The starting design was a 93-residue minibinder modelled against a cold shock domain-containing protein from Escherichia coli. It lay across the target's strands, mainly using its fourth helix, with the second and fifth helices on either side. All structures here, and the effect of each sequence change, were computed rather than measured.

Target: MEGVIKWFSEEKGYGFITATNNIDYYFHVSDIKGSLLPEKGQNAHFNAESTSKGHRAKNITLTKNNIASDNRLDFCKNCNKKSFQE

Starting binder: SLLGGGSPKDVKKAKKIYKKIQKLLSKGKYDKAEKIIEKLAKKDPNVMKRLIEVIAEEKDEIALAVILMVLDQNPELKELAKIADVYLAALIQ

Folding the sequences together gives this model.
Amino acid sequence: MEGVIKWFSEEKGYGFITATNNIDYYFHVSDIKGSLLPEKGQNAHFNAESTSKGHRAKNITLTKNNIASDNRLDFCKNCNKKSFQE
Amino acid sequence: SLLGGGSPKDVKKAKKIYKKIQKLLSKGKYDKAEKIIEKLAKKDPNVMKRLIEVIAEEKDEIALAVILMVLDQNPELKELAKIADVYLAALIQ
Repeated sequence: MEGVIKWFSEEKGYGFITATNNIDYYFHVSDIKGSLLPEKGQNAHFNAESTSKGHRAKNITLTKNNIASDNRLDFCKNCNKKSFQE
Repeated sequence: SLLGGGSPKDVKKAKKIYKKIQKLLSKGKYDKAEKIIEKLAKKDPNVMKRLIEVIAEEKDEIALAVILMVLDQNPELKELAKIADVYLAALIQ
């Protein structure tokens, strides 16, 4: 299943993923494969678990895209603002 | 105390709200549950504290995590967030 990181607390070690079906899934940082920490807006693959208490994501793989959020500067050399106009 | 920290009315209110939250979370309607939690925490922090305790007794990790996400986004609610964080940390180890 695929989704986007909705929120993550590095301090607390848990977060939520909004899946492509618009359902939110809870995850703990220990459920993430590899050493990357999640960031809001990042794409993720995961195994969905549905329980009576809610939905949980397991076996999470983060996409190594250059941040899916617009938090990065996109080569705006002359305007000093994040965009892909350059 | 846990049961003496508020009135029995506060516990009854907390249990009603938890039942509503449980239903929303089981359907993946997290946005609606978040709005209920935010409103309650600002309007009635004693009931919110009882709600955290009720959810912790039920060992509902997901509900506690939703509460913490909402409280963390509201700096004035940091004391409630610390209470919920203690309970969640005990559950996820």

The binder's Ile62, Ala65, Val66, Leu68 and Met69 covered an aromatic patch formed by the target's Trp7, Tyr14, Phe16 and Tyr26. At the edges, binder Asp31 and Glu34 paired with target Lys6, and binder Glu61 with target Arg56. Each variant was built on, and compared with, the best design up to that point, called the working design.

## Variant 1: positions 30 and 62

Tyr30→Trp came with Ile62→Ala. The tyrosine had rested on the target's Phe16 and Asp24 and hydrogen-bonded to its His55 backbone, while the isoleucine touched target Tyr26, Lys53 and Gly54. The pair brought a large predicted loss, and the model could no longer place the binder reliably. Alanine may have left a hollow, or tryptophan may have crowded its site.

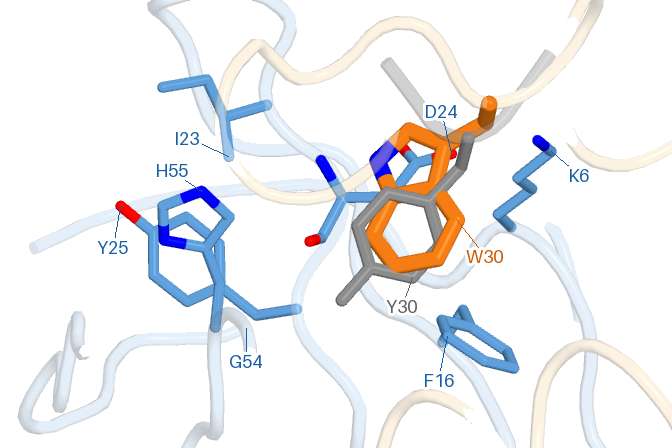
Tyr30→Trp near target Phe16, Asp24 and His55, with the old side chain gray, the new one orange and target residues blue. Only one of the repeated predictions is pictured each time, with dashes for its possible hydrogen bonds; the text goes by what most predictions agree on, which may be fewer bonds.

## Variant 2: positions 30 and 68

Tyr30→Arg replaced the same tyrosine, and Leu68→Val shortened a side chain lying on target Tyr14. Predicted binding was about unchanged. Arginine formed a salt bridge with target Asp24, and valine touched target Lys12 and Tyr14. However, arginine also sat near the target's positive Lys6, which lost its pairing with binder Glu34, so the effects may have cancelled.

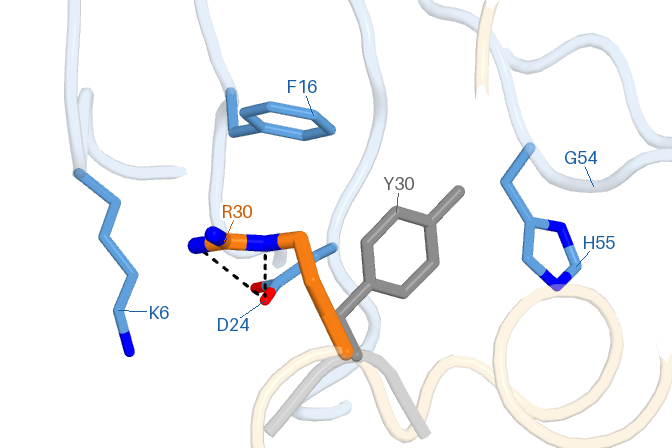
Tyr30→Arg beside target Lys6, Phe16 and Asp24.

## Variant 3: positions 26 and 69

Ser26→Gln altered a residue that only grazed the target's Ser52, Gly54 and His55, and Met69→His one that lay against its Trp7 and Phe16. By the model, binding was no more or less likely. Glutamine hydrogen-bonded to the target's Ser52 backbone and histidine to its Trp7, but the Phe16 contact disappeared. Polar bonds may have merely compensated for lost packing.

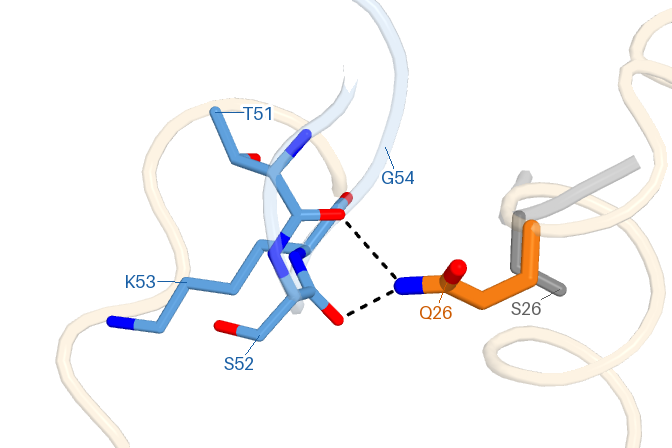
Ser26→Gln beside target Ser52, Lys53 and Gly54.

## Variant 4: positions 61 and 65

Glu61→Lys was combined with Ala65→Glu. The glutamate had made a salt bridge with target Arg56 and a hydrogen bond with target Tyr26, and the alanine nestled among the target's Tyr14, Phe16 and Tyr26. The model rated this variant far less likely to bind and found no dependable arrangement. Either substitution could explain that: one put a positive charge by an arginine, and the other forced a larger, charged group among aromatic rings.

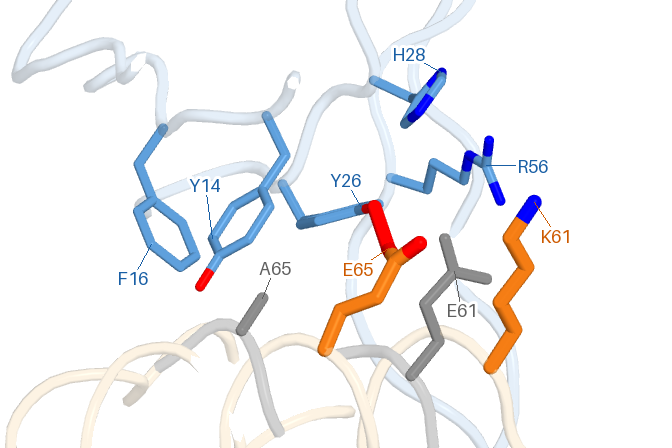
Ala65→Glu and Glu61→Lys with target Tyr14, Phe16, Tyr26 and Arg56.

## Variant 5: position 68

Leu68→Ile changed only the branching of the side chain on target Tyr14. It produced a predicted gain and entered the working design. Isoleucine kept that contact and also reached target Lys12. Its shape may have fitted better, although valine had touched both residues in variant 2 without a net gain, so the extra contact is an incomplete explanation.

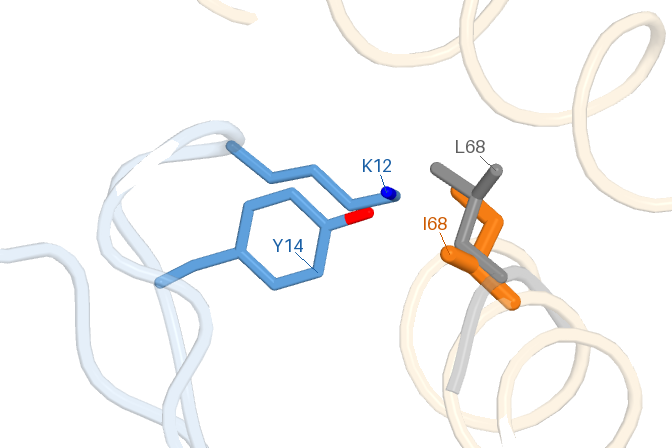
Leu68→Ile against target Lys12 and Tyr14.

## Variant 6: positions 34 and 72

Glu34→Gln and Asp72→Phe removed two acids. Glu34 had paired with target Lys6 while sitting near the like-charged target Asp24; Asp72 had touched target Trp7 and paired with target Lys12. A predicted loss followed. Glutamine hardly reached Lys6, and phenylalanine leaned on Lys12 without offering a countercharge. Giving up salt bridges was the likely cost, though the two substitutions could not be separated.

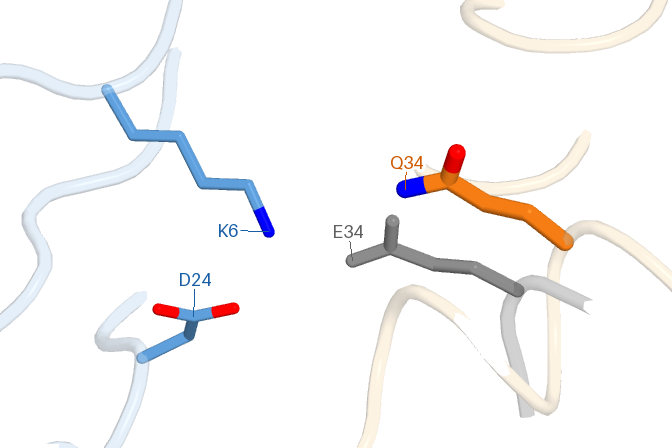
Glu34→Gln near target Lys6 and Asp24.

## Variant 7: positions 28 and 92

Gly28→Asn added a side chain to a loop skimming the target's Ile23 and His55, and Ile92→Tyr enlarged a residue touching its Tyr14 and His28. The prediction stayed about level. Asparagine hydrogen-bonded to the target backbone at Asn22 and Asp24, and tyrosine to target Tyr26 and Arg56. The binder also shifted, breaking contacts made by its Tyr30 and Glu34, which probably offset the new bonds.

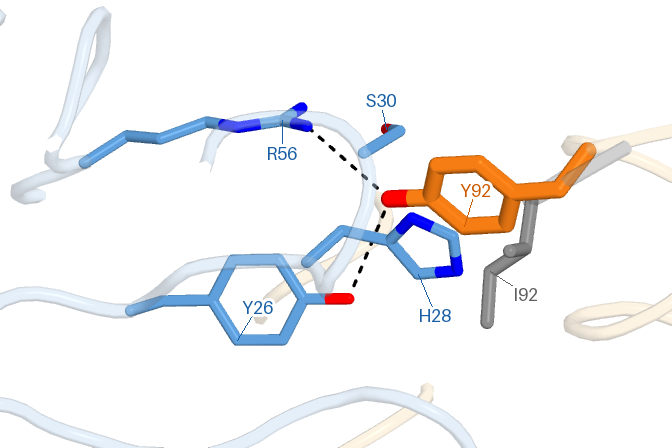
Ile92→Tyr near target Tyr26, His28 and Arg56, with the old binder overlaid on the new pose.

## Variant 8: positions 26 and 59

Ser26→Asp and Lys59→Arg involved marginal residues, the serine brushing the target's Ser52, Gly54 and His55 and the lysine its Lys53. Neither a gain nor a loss was predicted. Aspartate found no lasting partner, and arginine remained at the fringe. Binder Tyr30 rearranged its contacts, but the substituted side chains seemed too peripheral to matter.

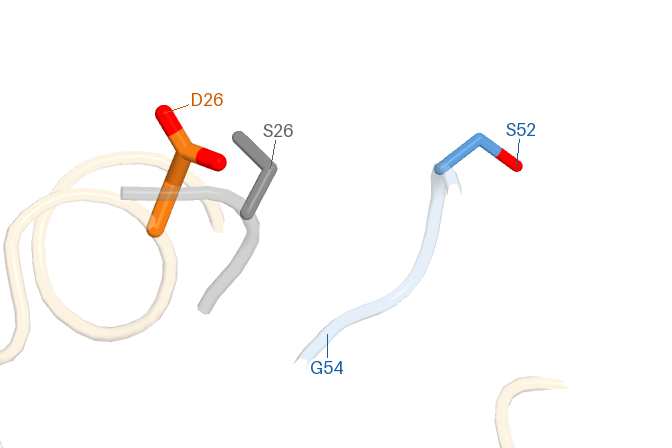
Ser26→Asp near target Ser52 and Gly54.

## Variant 9: position 72

Asp72→Glu lengthened the acid that touched target Trp7 and paired with target Lys12. This made no real difference to predicted binding. Glutamate kept the salt bridge and left the tryptophan, suggesting that charge mattered more here than exact length.

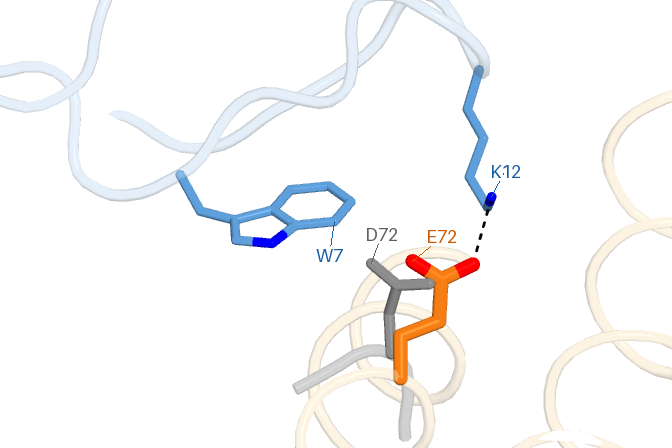
Asp72→Glu with target Trp7 and Lys12.

## Variant 10: positions 30 and 88

Tyr30→Ser removed the ring that met the target's Phe16, Asp24 and His55 backbone, and Leu88→Met replaced a residue resting on its Tyr14. The result was a large predicted gain, and both substitutions joined the working design. Serine hydrogen-bonded to target Asp24, methionine spanned target Tyr14 and Tyr26, and binder Asp85 gained a salt bridge with target Lys12. A compact hydrogen-bond donor and a flexible nonpolar chain plausibly let the surfaces settle together, but neither was tested alone.

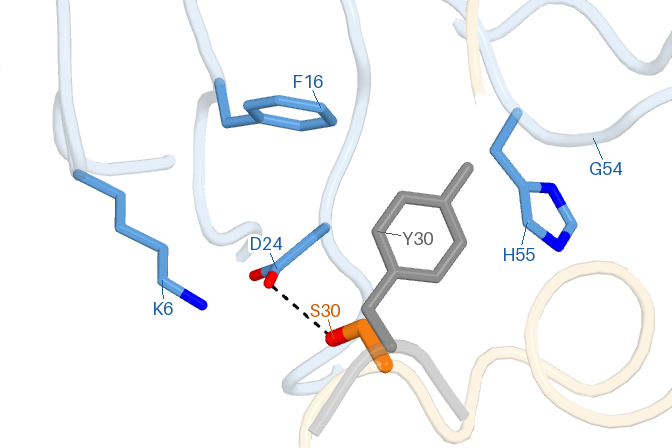
Tyr30→Ser beside target Lys6, Phe16 and Asp24.

## Variant 11: position 26

Ser26→Gly stripped the side chain from a residue whose backbone now hydrogen-bonded to target His55. The model judged binding about equally likely. Glycine retained only a glancing contact with His55, so that bond appeared dispensable, in keeping with the earlier tolerance of glutamine and aspartate.

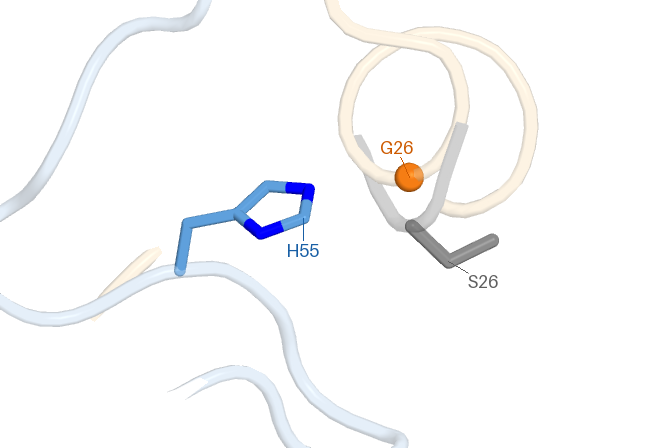
Ser26→Gly next to target His55.

## Variant 12: positions 60 and 92

Asp60→Glu extended a loop residue lying against target Lys53, and Ile92→Thr shrank one touching target Tyr14. Together they made binding less likely, by the model. Glutamate still met Lys53, but binder Glu58 lost its backbone hydrogen bond to that lysine, and threonine had no persistent contact. Either a disturbed loop or reduced packing could have been responsible.

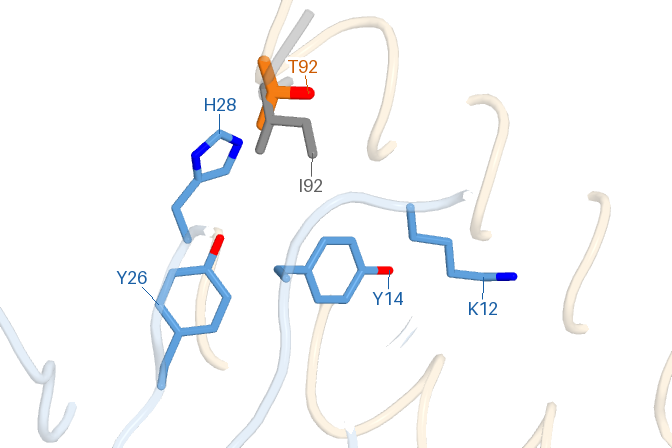
Ile92→Thr near target Tyr14, Tyr26 and His28.

## Variant 13: position 22

Gln22→Leu changed a first-helix residue with no consistent target contact. Predicted binding held steady, and the substitution was not kept. Leucine did settle against target Lys53, whose long hydrocarbon stem can accept nonpolar packing, but this contact was apparently too little by itself.

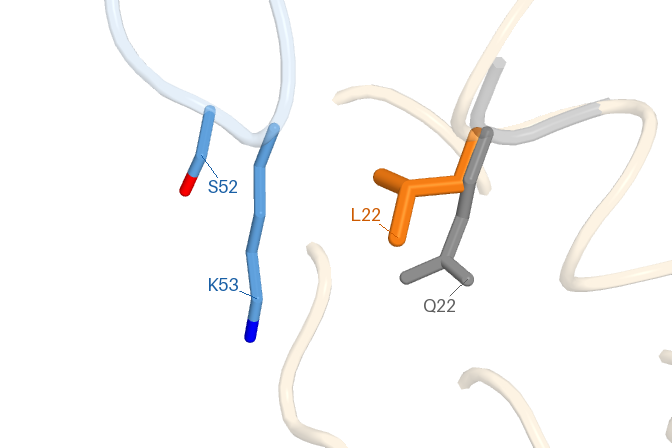
Gln22→Leu beside target Ser52 and Lys53.

## Variant 14: position 62

Ile62→Gln made a polar residue of one seated on the target's Tyr26 and Gly54. The model predicted a loss. Glutamine hydrogen-bonded to the target's His55 backbone but gave up the isoleucine's packing, and binder Ser26, Ser30 and Asp60 also lost contacts. Tested alone, this substitution suggested that a hydrogen bond could not replace isoleucine's nonpolar fit.

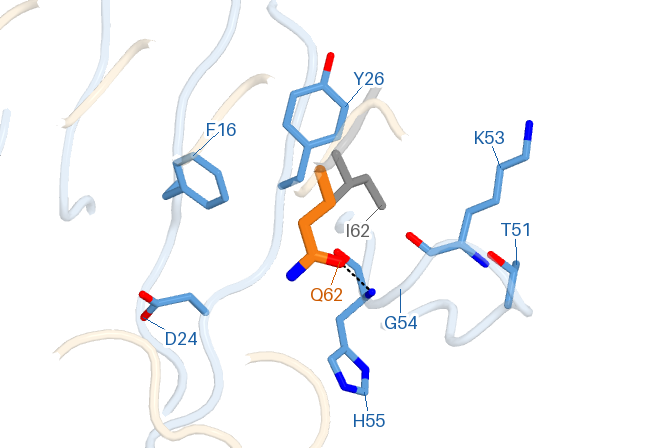
Ile62→Gln among target Tyr26, Gly54 and His55.

## Variant 15: positions 72 and 88

Asp72→Leu replaced the acid contacting the target's Trp7 and Lys12, and Met88→Tyr the chain spanning its Tyr14 and Tyr26. This variant was less likely to bind, by the model. Leucine touched Trp7 and Lys12 but could form no salt bridge. Tyrosine hydrogen-bonded to target Tyr26, while binder Glu61 lost its own bond there. The missing charge echoed variant 6, though the bulkier ring may also have hurt.

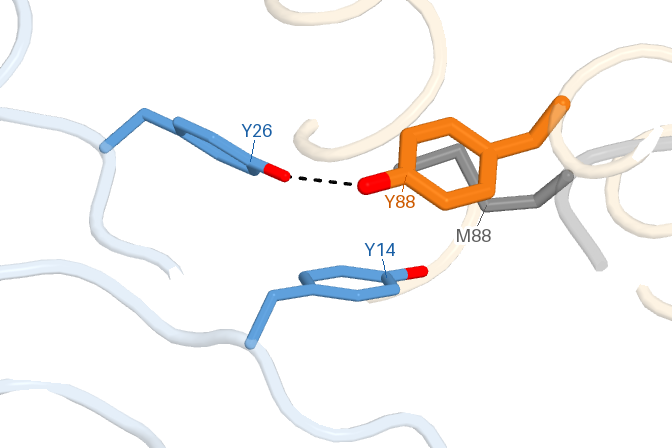
Met88→Tyr against target Tyr14 and Tyr26.

## Variant 16: positions 62 and 69

Ile62→Lys and Met69→Arg introduced positive charges where isoleucine had met the target's Tyr26 and Gly54, and methionine its Lys6, Trp7 and Phe16. The predicted loss was large. Lysine lay on target Phe16 and Tyr26, away from Gly54, and arginine retained only Trp7. Burying charges on an aromatic face flanked by lysines was probably unfavorable.

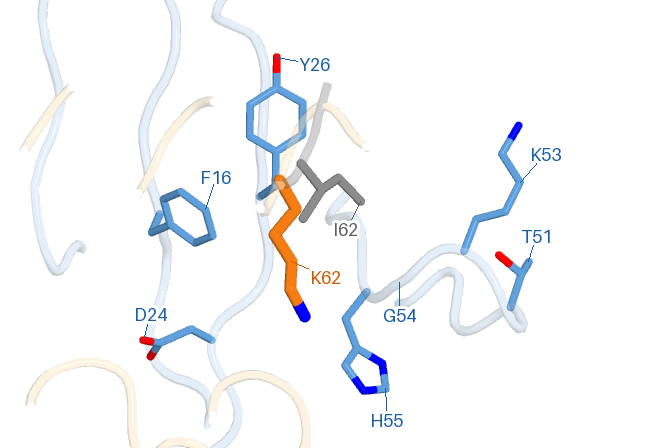
Ile62→Lys among target Phe16, Tyr26 and Gly54.

## Variant 17: positions 62 and 69

Ile62→Leu and Met69→Leu put nonpolar replacements at those same sites, over target Tyr26 and Gly54 and over target Lys6, Trp7 and Phe16. Binding became far less likely, by the model. Most packing survived, with Leu62 adding target Phe16, although Leu69 left Lys6 and binder Ser26 lost its bond to target His55. These contacts hardly explain so large a drop; precise side-chain shape may have mattered.

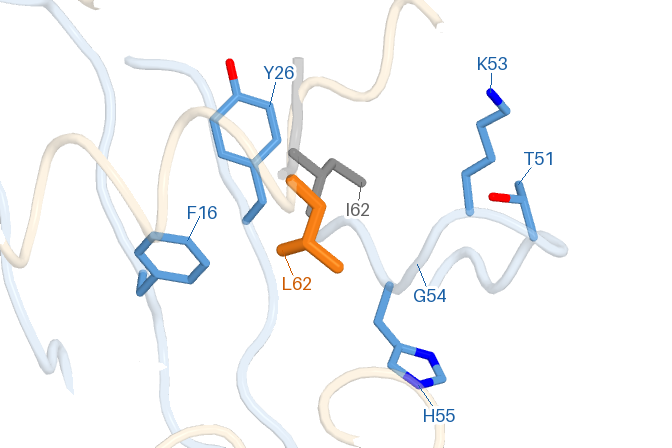
Ile62→Leu among target Phe16, Tyr26 and Gly54.

## Variant 18: positions 22 and 69

Gln22→Leu was paired with Met69→His. The glutamine had lacked a regular partner, while the methionine touched the target's Lys6, Trp7 and Phe16. This combination gave a predicted gain, and both substitutions were kept. Leucine met target Lys53, and histidine lay against Trp7. Binder Ser30 now reached target Lys6 and Phe16, and binder Gly28 made a backbone hydrogen bond with target Asp24, while binder Glu34 left Lys6.

Since Leu22 alone had changed little, histidine probably contributed, perhaps by letting the region around binder Ser30 close in. It had brought no net gain in variant 3, however, so any benefit seemed to depend on its surroundings.

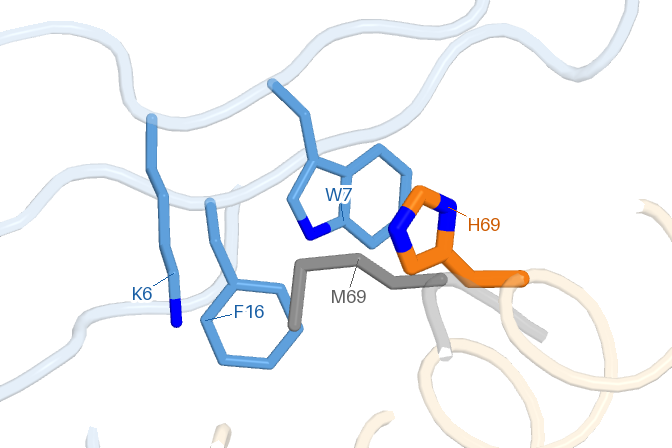
Met69→His with target Lys6, Trp7 and Phe16.

## The final design and what the target favors

Variant 18 was the best overall, carrying Gln22→Leu, Tyr30→Ser, Leu68→Ile, Met69→His and Leu88→Met. Its interface was modelled confidently, and it showed a large predicted gain over the start.

Final binder: SLLGGGSPKDVKKAKKIYKKILKLLSKGKSDKAEKIIEKLAKKDPNVMKRLIEVIAEEKDEIALAVIIHVLDQNPELKELAKIADVYMAALIQ

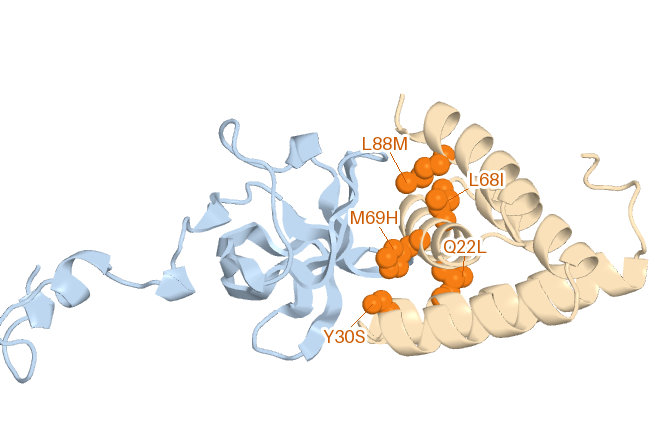
The final complex, with the target pale blue, the binder pale orange and the side chains that differ from the start as orange spheres.

The predictions favored close-fitting cover for the target's aromatic face. Binder Ile62 on target Tyr26 and Gly54 was the clearest case, since every variant replacing it lost ground, though only glutamine was tested alone. The rest of that cover came from the binder's small Ala65, nonpolar Val66, flexible Met88 and the His69 ring against target Trp7, with Ile92 on target His28. Isoleucine was preferred to leucine at binder position 68, although it was not among the final contacts.

Around that face, the predictions favored a small hydrogen-bonding residue at binder position 30 by target Asp24, and acids facing the target's positive groups: Glu61 for Arg56, Asp31 for Lys6, and Asp85 plus either acid at 72 for Lys12. Binder position 26 was permissive. The substitutions to avoid, judging mostly from pairs, were those that put charge on the aromatic face, reshaped Ile62, reversed the charge at 61 or traded the acid at 72 for a hydrophobic side chain.